Designing a minibinder for NADH:ubiquinone oxidoreductase subunit AB1b

Target, from Euteleostomi (possibly one domain of the protein): MCRKIPSVGVLCRQYGDLPPLTLETIKERVMYVLKLYDKINPEKLQTSSHFMKDLGLDSLDQVEIIMAMEDEFGFEIPDAEAEKLMTPEEIVQYIADKKDVYE

Starting binder: QSAMLYSREEKRFLRELRKLFKGQGMRKYFEAMRALRYAKREARRARSRAEIYRIVREFGRKLRAIIPKPESEIEKVIRLLEEVLLNQ

Folding the sequences together gives this model.
Amino acid sequence: MCRKIPSVGVLCRQYGDLPPLTLETIKERVMYVLKLYDKINPEKLQTSSHFMKDLGLDSLDQVEIIMAMEDEFGFEIPDAEAEKLMTPEEIVQYIADKKDVYE
Amino acid sequence: QSAMLYSREEKRFLRELRKLFKGQGMRKYFEAMRALRYAKREARRARSRAEIYRIVREFGRKLRAIIPKPESEIEKVIRLLEEVLLNQ
Repeated sequence: MCRKIPSVGVLCRQYGDLPPLTLETIKERVMYVLKLYDKINPEKLQTSSHFMKDLGLDSLDQVEIIMAMEDEFGFEIPDAEAEKLMTPEEIVQYIADKKDVYE
Repeated sequence: QSAMLYSREEKRFLRELRKLFKGQGMRKYFEAMRALRYAKREARRARSRAEIYRIVREFGRKLRAIIPKPESEIEKVIRLLEEVLLNQ
């Protein structure tokens, strides 16, 4: 049972319509993926949290996080660009730029 | 296929793989993890144990090209991947 999605980012998930990709929905999905990572305390997680300095992760954790983001958003991030992404907001902005999302 | 639902065998493999790459930089670990992703995709389509052995050998060749570690350390990781893929 599918509904047309209005521009509100509504939740007709696997029934044929997906929420529109906006800065807000990108952020929600990035934070969701991060909360599933077992080494992250979700109570310490903010969009500005630095994976290593604030969350206690190492550089190999960063690689695994990026690979999970690629799976979530369905595209590959070149390694040279990926290694620079150290906070959720940097990941959100990167995805927004690559997907031409402005709001 | 989230990282959160690993089997006991897969968790052990990943711990040993990470030991090989400690201190080696993110780029090399990206290469290894992409090789792993490819091997797992190939293993999902494998129809025999011989195909699994081939997939593991190919992963081993890629791993040796990425990281200059002693063969004994690399072989340990390769054997763990074999166990993971044979038991999936």

All structures and binding outcomes here are computed, with each outcome judged from a predicted interface rather than measured.

1. The binder's Ala50, Val56 and Ala65, in helix 3, make no steady target contact. Does binding get worse or better with Ala50 to Arg, Val56 to Ala and Ala65 to Gly? Prediction: Much better, most likely. The new residues also stay off the target, so contacts do not explain the gain. This variant becomes the working design.

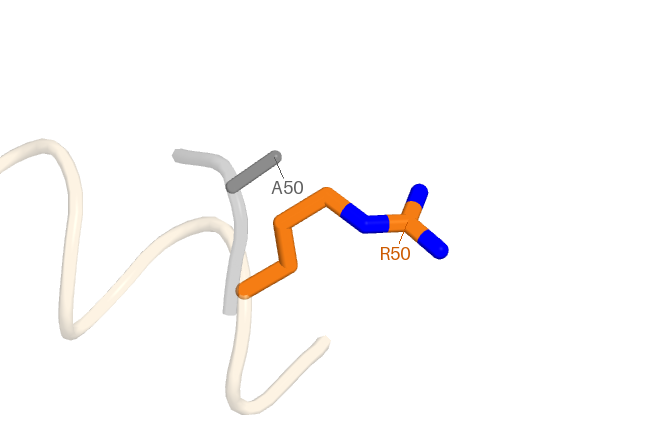
Ala50 to Arg, with no target residue near enough to draw; close-ups show old side chains gray, new ones orange and target residues blue. These views use one predicted model apiece and draw its polar contacts as dashes; some don't hold up in repeat predictions, and the text doesn't count them.

2. The binder's loop residue Met4 packs against the target's Val33, Leu36, Tyr37, Ile65 and Ala68. Leu14 (helix 1) grazes target Glu64, while Tyr29 (helix 2) hydrogen-bonds to it and packs against it, Leu60 and Val63. Will Met4 to Asn, Leu14 to His and Tyr29 to Arg let the binder engage more strongly? Prediction: No, far less strongly. No reliable pose emerges, perhaps because polar replacements suit these largely hydrophobic contacts poorly.

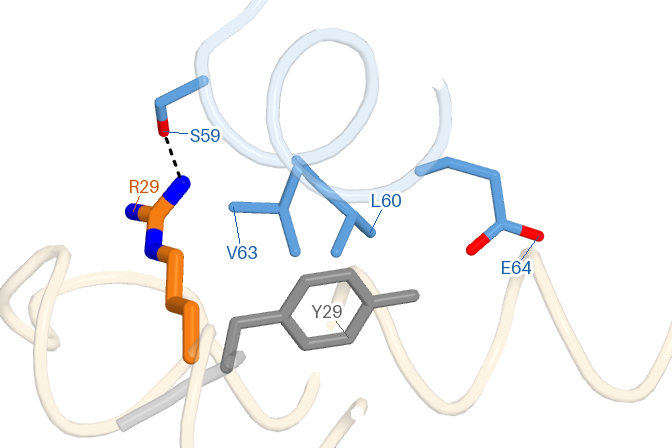
Tyr29 to Arg, with target Ser59, Leu60, Val63 and Glu64.

3. In binder helix 2, Met26 rests on the target's Ser59, Val63 and Glu83. Arg34 forms salt bridges with target Glu70, Glu76 and Asp79, hydrogen-bonds to the Ile77 backbone and lies against Met67. What is the expected outcome of Met26 to Leu and Arg34 to Tyr? Prediction: Probably greatly diminished binding. The binder cannot be placed confidently. Uncharged tyrosine plausibly leaves the acidic cluster without a partner.

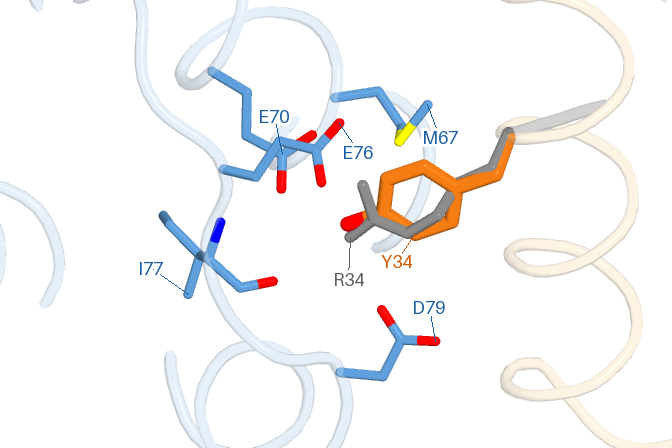
Arg34 to Tyr, laid onto the earlier pose, with target Met67, Glu70, Glu76, Ile77 and Asp79.

4. Also in helix 2, Arg27 pairs with the target's Glu83 and touches Ala80. Arg37 pairs with target Glu70, Asp71 and Glu76, and packs against Met67 while hydrogen-bonding to its backbone. Do Arg27 to Ser and Arg37 to Met do anything to binding? Prediction: Yes, they weaken it greatly. Serine only brushes target Asp79 and Glu83, and methionine keeps just the Met67 packing. Lost charge pairing is the likely cause.

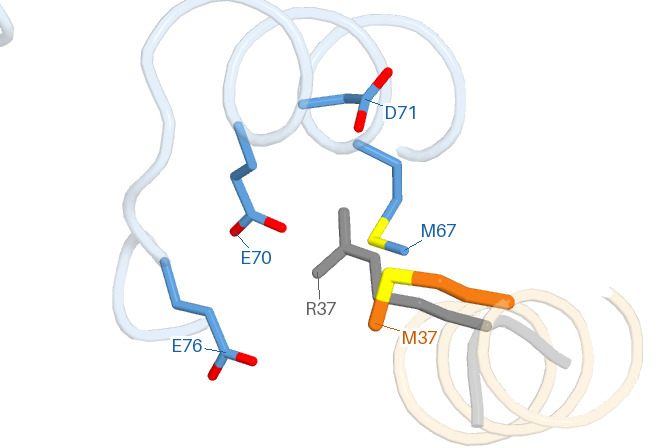
Arg37 to Met, with target Met67, Glu70, Asp71 and Glu76.

5. The binder's Leu5 (loop) touches target Leu36, Phe21 (helix 1) grazes Leu60, and Phe30 (helix 2) sits against Val63, Ile66, Met67, Asp79 and Ala82. Sort Leu5 to Glu, Phe21 to Leu and Phe30 to Tyr into a bin: stronger, weaker or no change. Prediction: Much weaker binder. Glu5 hardly reaches target Leu36 and Leu21 loses contact, although Tyr30 keeps its packing and hydrogen-bonds to target Gln62. Placing a charge or hydroxyl near hydrophobic residues may cost more than that bond returns.

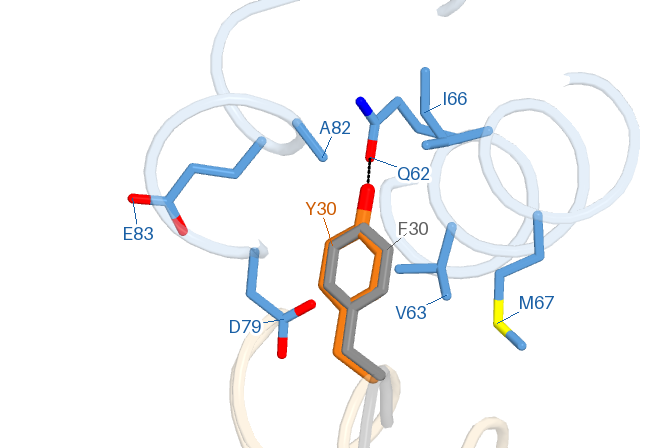
Phe30 to Tyr, with target Gln62, Val63, Ile66, Met67, Asp79, Ala82 and Glu83.

6. The binder's Tyr29 covers target Leu60 and Val63, while Arg34 and Arg37 share target Glu70 and Glu76. Is binding worse or better with Tyr29 to Lys, Arg34 to Ile and Arg37 to Asn? Prediction: Much worse, most likely. No dependable pose is found. Losing both the ring and the arginines probably undermines helix 2's hold.

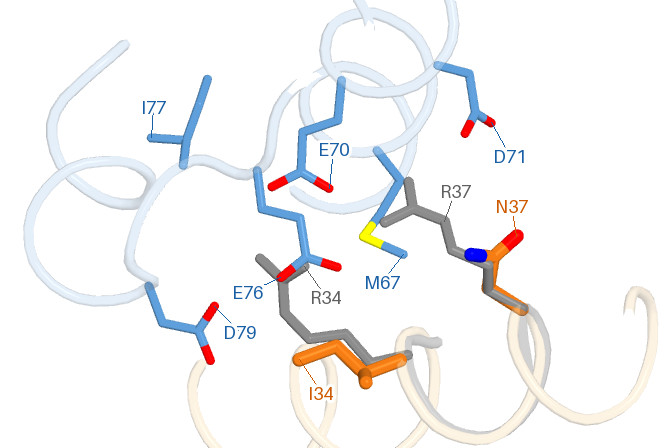
Arg37 to Asn and Arg34 to Ile, laid onto the earlier pose, with target Met67, Glu70, Asp71, Glu76, Ile77 and Asp79.

7. The binder's Phe21 skims target Leu60, and Arg37 bridges to target Glu70, Asp71 and Glu76. Will Phe21 to Met and Arg37 to Gln make it engage more strongly? Prediction: No, far less strongly. Met21 has no steady contact and Gln37 retains only packing on target Met67, though Met26 now reaches target Gln62. Neutral glutamine cannot form salt bridges, which probably matters most.

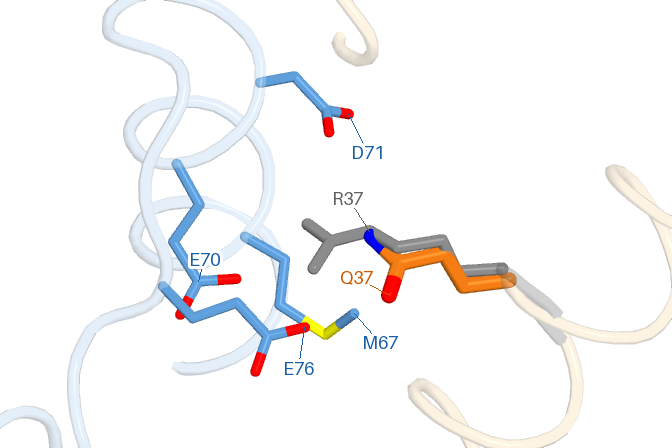
Arg37 to Gln, with target Met67, Glu70, Asp71 and Glu76.

8. In binder helix 1, Lys11 pairs with target Asp38. Arg18 pairs with target Asp58, Asp61 and Glu64, lying against Leu60 and near the like-charged Lys39. Arg34 faces the acids around target Glu76. What is expected of Lys11 to Arg, Arg18 to Asn and Arg34 to Lys? Prediction: Probably sharply diminished binding. The pose becomes uncertain. Asparagine lacks arginine's charge and reach, and lysine may not reproduce its hydrogen bonds.

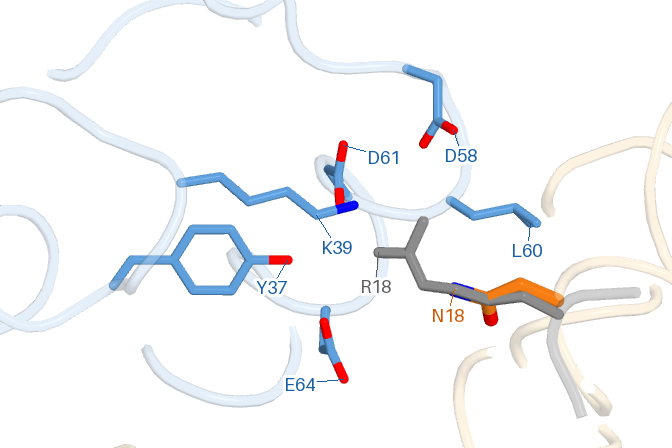
Arg18 to Asn, with target Tyr37, Lys39, Asp58, Leu60, Asp61 and Glu64.

9. The binder's loop residue Tyr6 hydrogen-bonds to target Glu64, Arg27 pairs with Glu83, and Phe30 lies against the patch around Ile66. Do Tyr6 to Ile, Arg27 to Leu and Phe30 to Met affect binding at all? Prediction: Yes, they weaken it severely. No convincing pose results. Isoleucine and leucine cannot supply those polar contacts, and flexible methionine may fit less snugly than a ring.

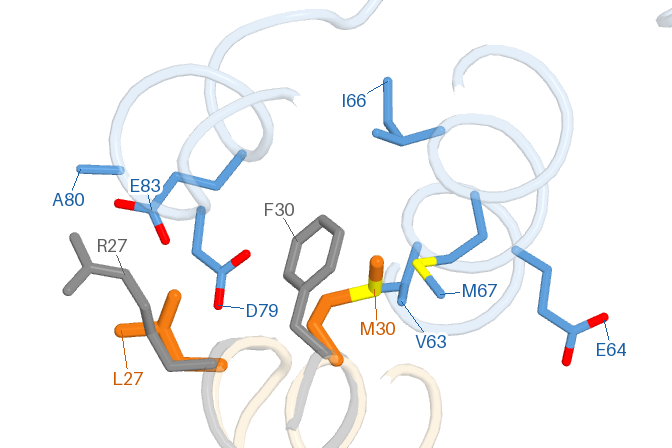
Phe30 to Met and Arg27 to Leu, laid onto the earlier pose, with target Val63, Glu64, Ile66, Met67, Asp79, Ala80 and Glu83.

10. The binder's Leu20 (helix 1) and Ile78 (helix 4) have no lasting target contact. Which bin fits Leu20 to Ile and Ile78 to Val: stronger, weaker or no change? Prediction: Stronger binder. Neither replacement engages the target, so any benefit is presumably indirect, perhaps through the binder's own packing. This variant becomes the working design.

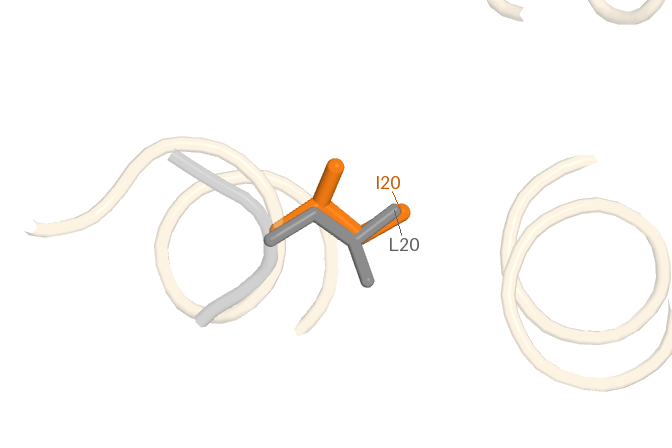
Leu20 to Ile, with no target residue near enough to draw.

11. The binder's Met26 and Arg27 both meet target Glu83, and Arg34 pairs with target Glu70, Glu76 and Asp79. Does binding get worse or better with Met26 to Ala, Arg27 to Asn and Arg34 to Phe? Prediction: Far worse, most likely. The model gives no trustworthy pose. Shorter side chains and lost positive charge probably match this acidic surface poorly.

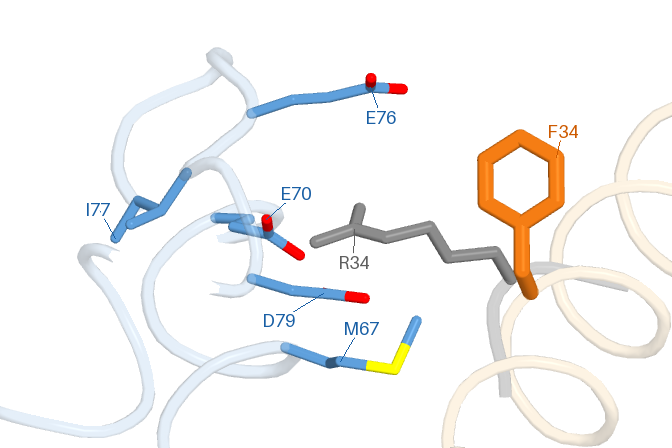
Arg34 to Phe, with target Met67, Glu70, Glu76, Ile77 and Asp79.

12. The binder's Arg18 bridges to target Asp58, Asp61 and Glu64, while Met33 (helix 2) touches target Met67. Will Arg18 to Ile and Met33 to Ala strengthen engagement? Prediction: No, it becomes far weaker. Ala33 still touches target Met67, but Ile18 merely grazes Leu60. The pose shifts, pulling Leu5 off target Leu36 and Ala68 and bringing Tyr6 against target Glu64. The lost salt bridges seem the likelier cause.

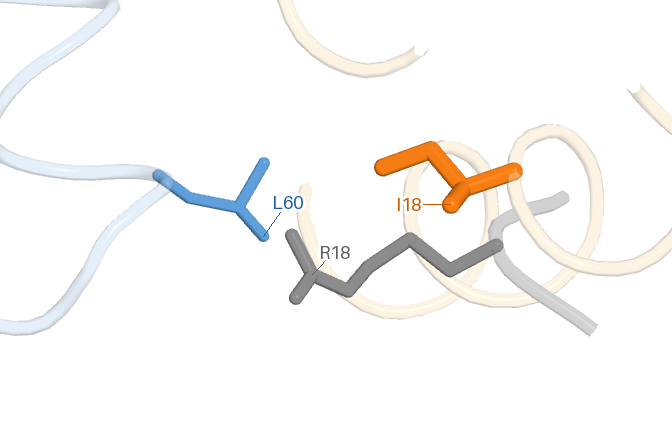
Arg18 to Ile, with the old binder laid onto the new pose and target Leu60 drawn.

13. The binder's Phe30 spans the patch from target Val63 to Ala82, and Arg37 pairs with target Glu70, Asp71 and Glu76. What outcome is expected from Phe30 to Val and Arg37 to Lys? Prediction: Probably much diminished binding. Val30 reaches only target Val63, while Lys37 keeps only the Asp71 bridge and Met67 packing. Valine seems too small, and charge alone may not replace arginine's branched, hydrogen-bonding tip.

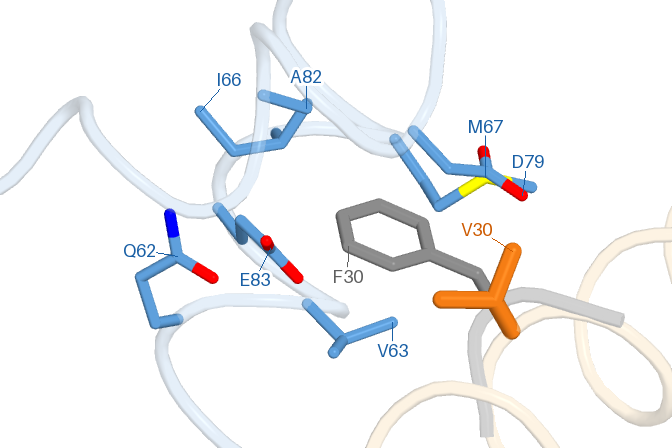
Phe30 to Val, with target Gln62, Val63, Ile66, Met67, Asp79, Ala82 and Glu83.

14. The binder's Tyr6 now rests on target Tyr37, and Leu14 brushes target Glu64. Do Tyr6 to Phe and Leu14 to Glu do anything to binding? Prediction: Yes, they weaken it. Neither new residue holds a contact, and Leu5 lets go of target Leu36 and Tyr37, despite added packing by Met26 and Arg27. The acidic target may repel glutamate, or the loop may need the tyrosine hydroxyl.

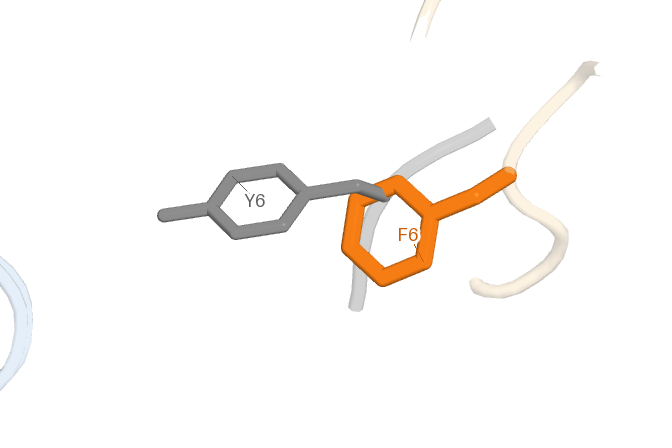
Tyr6 to Phe, with the old binder laid onto the new pose and no target residue near enough to draw.

15. The binder's Lys11 and Arg27 form salt bridges with target Asp38 and Glu83, respectively. Sort Lys11 to His and Arg27 to Lys: stronger, weaker or no change? Prediction: No appreciable change. His11 packs against target Asp38, and Lys27 lightly touches Asp79 and Glu83. These salt bridges appear dispensable, at least with these replacements. The working design stays as it is.

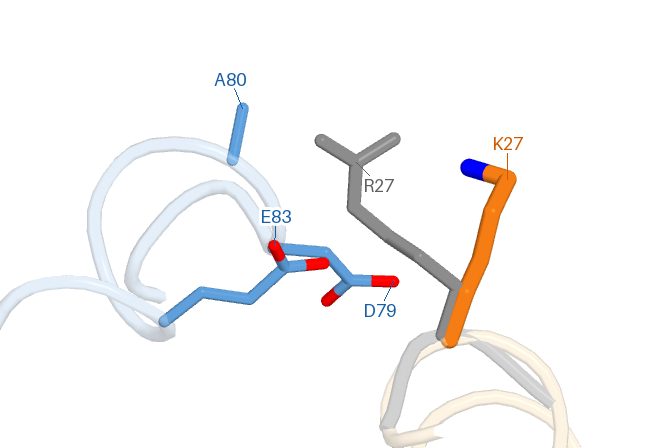
Arg27 to Lys, with target Asp79, Ala80 and Glu83.

16. The binder's Arg18 pairs with target Asp58, Asp61 and Glu64, and Arg27 with Glu83. Is binding worse or better with Arg18 to Ala and Arg27 to Gln? Prediction: Much worse, most likely. Gln27 hydrogen-bonds to target Glu83, but Ala18 scarcely reaches Leu60. Leu5 leaves target Leu36 and Tyr37 as Met4 settles on Val33 and Ala68. Since variant 15 tolerates losing Arg27's bridge, Arg18 is the likelier culprit.

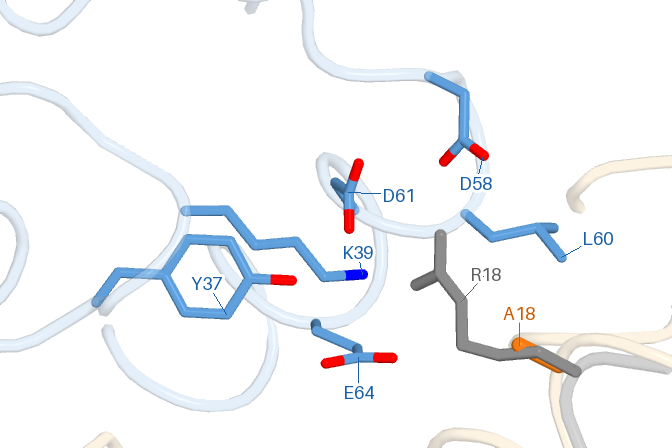
Arg18 to Ala, with target Tyr37, Lys39, Asp58, Leu60, Asp61 and Glu64.

17. The binder's Leu5 packs against target Leu36, Tyr37 and Ala68, with a backbone hydrogen bond to Leu36. Tyr29 hydrogen-bonds to target Glu64, and Arg41 (helix 2) grazes Asp71. Will Leu5 to Val, Tyr29 to Leu and Arg41 to Tyr let it engage more strongly? Prediction: No, far less strongly. Val5 and Tyr41 lose contact, and Leu29 touches target Ser59, Leu60 and Val63 but not Glu64. Phe30 also leaves target Met67, and Arg37 leaves Glu76. Hydrophobicity alone apparently cannot replace the original fit.

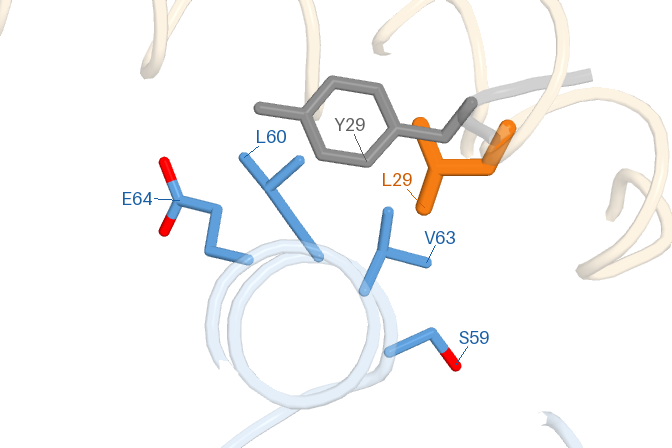
Tyr29 to Leu, with target Ser59, Leu60, Val63 and Glu64.

18. The binder's Leu14 skims target Glu64, while Arg34 and Arg37 together pair with target Glu70, Asp71, Glu76 and Asp79. What is the expected outcome of Leu14 to Phe, Arg34 to Phe and Arg37 to Gln? Prediction: Probably greatly diminished binding. No credible pose remains, plausibly because neither replacement for arginine complements the acidic cluster.

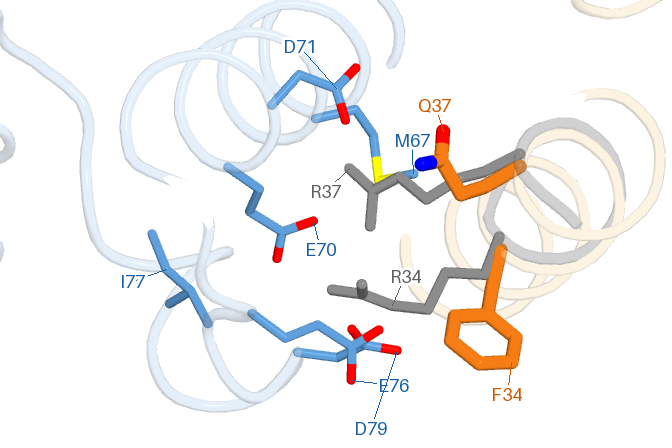
Arg37 to Gln and Arg34 to Phe, laid onto the earlier pose, with target Met67, Glu70, Asp71, Glu76, Ile77 and Asp79.

The best design is variant 10, with a confidently modelled interface and far better predicted binding than the start. It carries Ala50 to Arg, Val56 to Ala, Ala65 to Gly, Leu20 to Ile and Ile78 to Val, none in steady contact with the target.

Final binder: QSAMLYSREEKRFLRELRKIFKGQGMRKYFEAMRALRYAKREARRARSRREIYRIAREFGRKLRGIIPKPESEIEKVVRLLEEVLLNQ

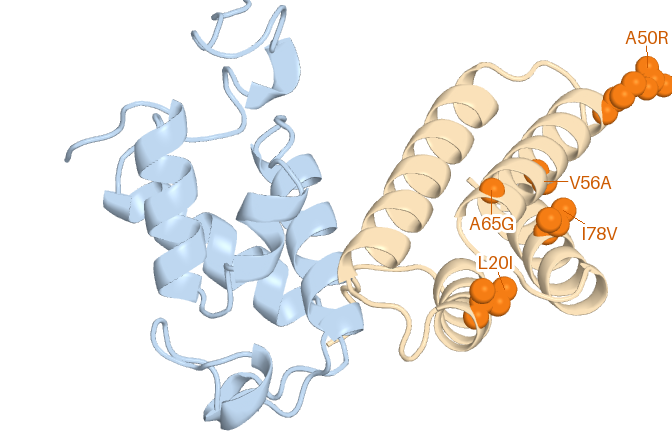
The final complex, with the target pale blue, the binder pale orange and side chains that differ from the start as orange spheres.

The predictions favor a binder that covers the target's hydrophobic helical surface and meets the surrounding acids with arginines. Binder Arg18 serves target Asp58, Asp61 and Glu64, while Arg34 and Arg37 serve Glu70, Asp71, Glu76 and Asp79. Between them, the binder's Phe30 lays a large nonpolar ring on target Val63, Ile66 and Met67, and Tyr29 combines packing on Leu60 and Val63 with a hydrogen bond to Glu64. The binder's Met26 and Met33 extend the packing, and Leu5 and Tyr6 hold its loop against target Leu36 and Tyr37. Binder positions 11 and 27 look more forgiving, accepting histidine and lysine.

The predictions argue against replacing Arg18, Arg34 or Arg37, even with lysine at the latter two, against altering the Tyr29 and Phe30 rings, and against putting acidic residues near the target. Because mutations always came in groups, each position's role remains an inference. The predicted gains come from keeping the interface residues and changing positions away from them.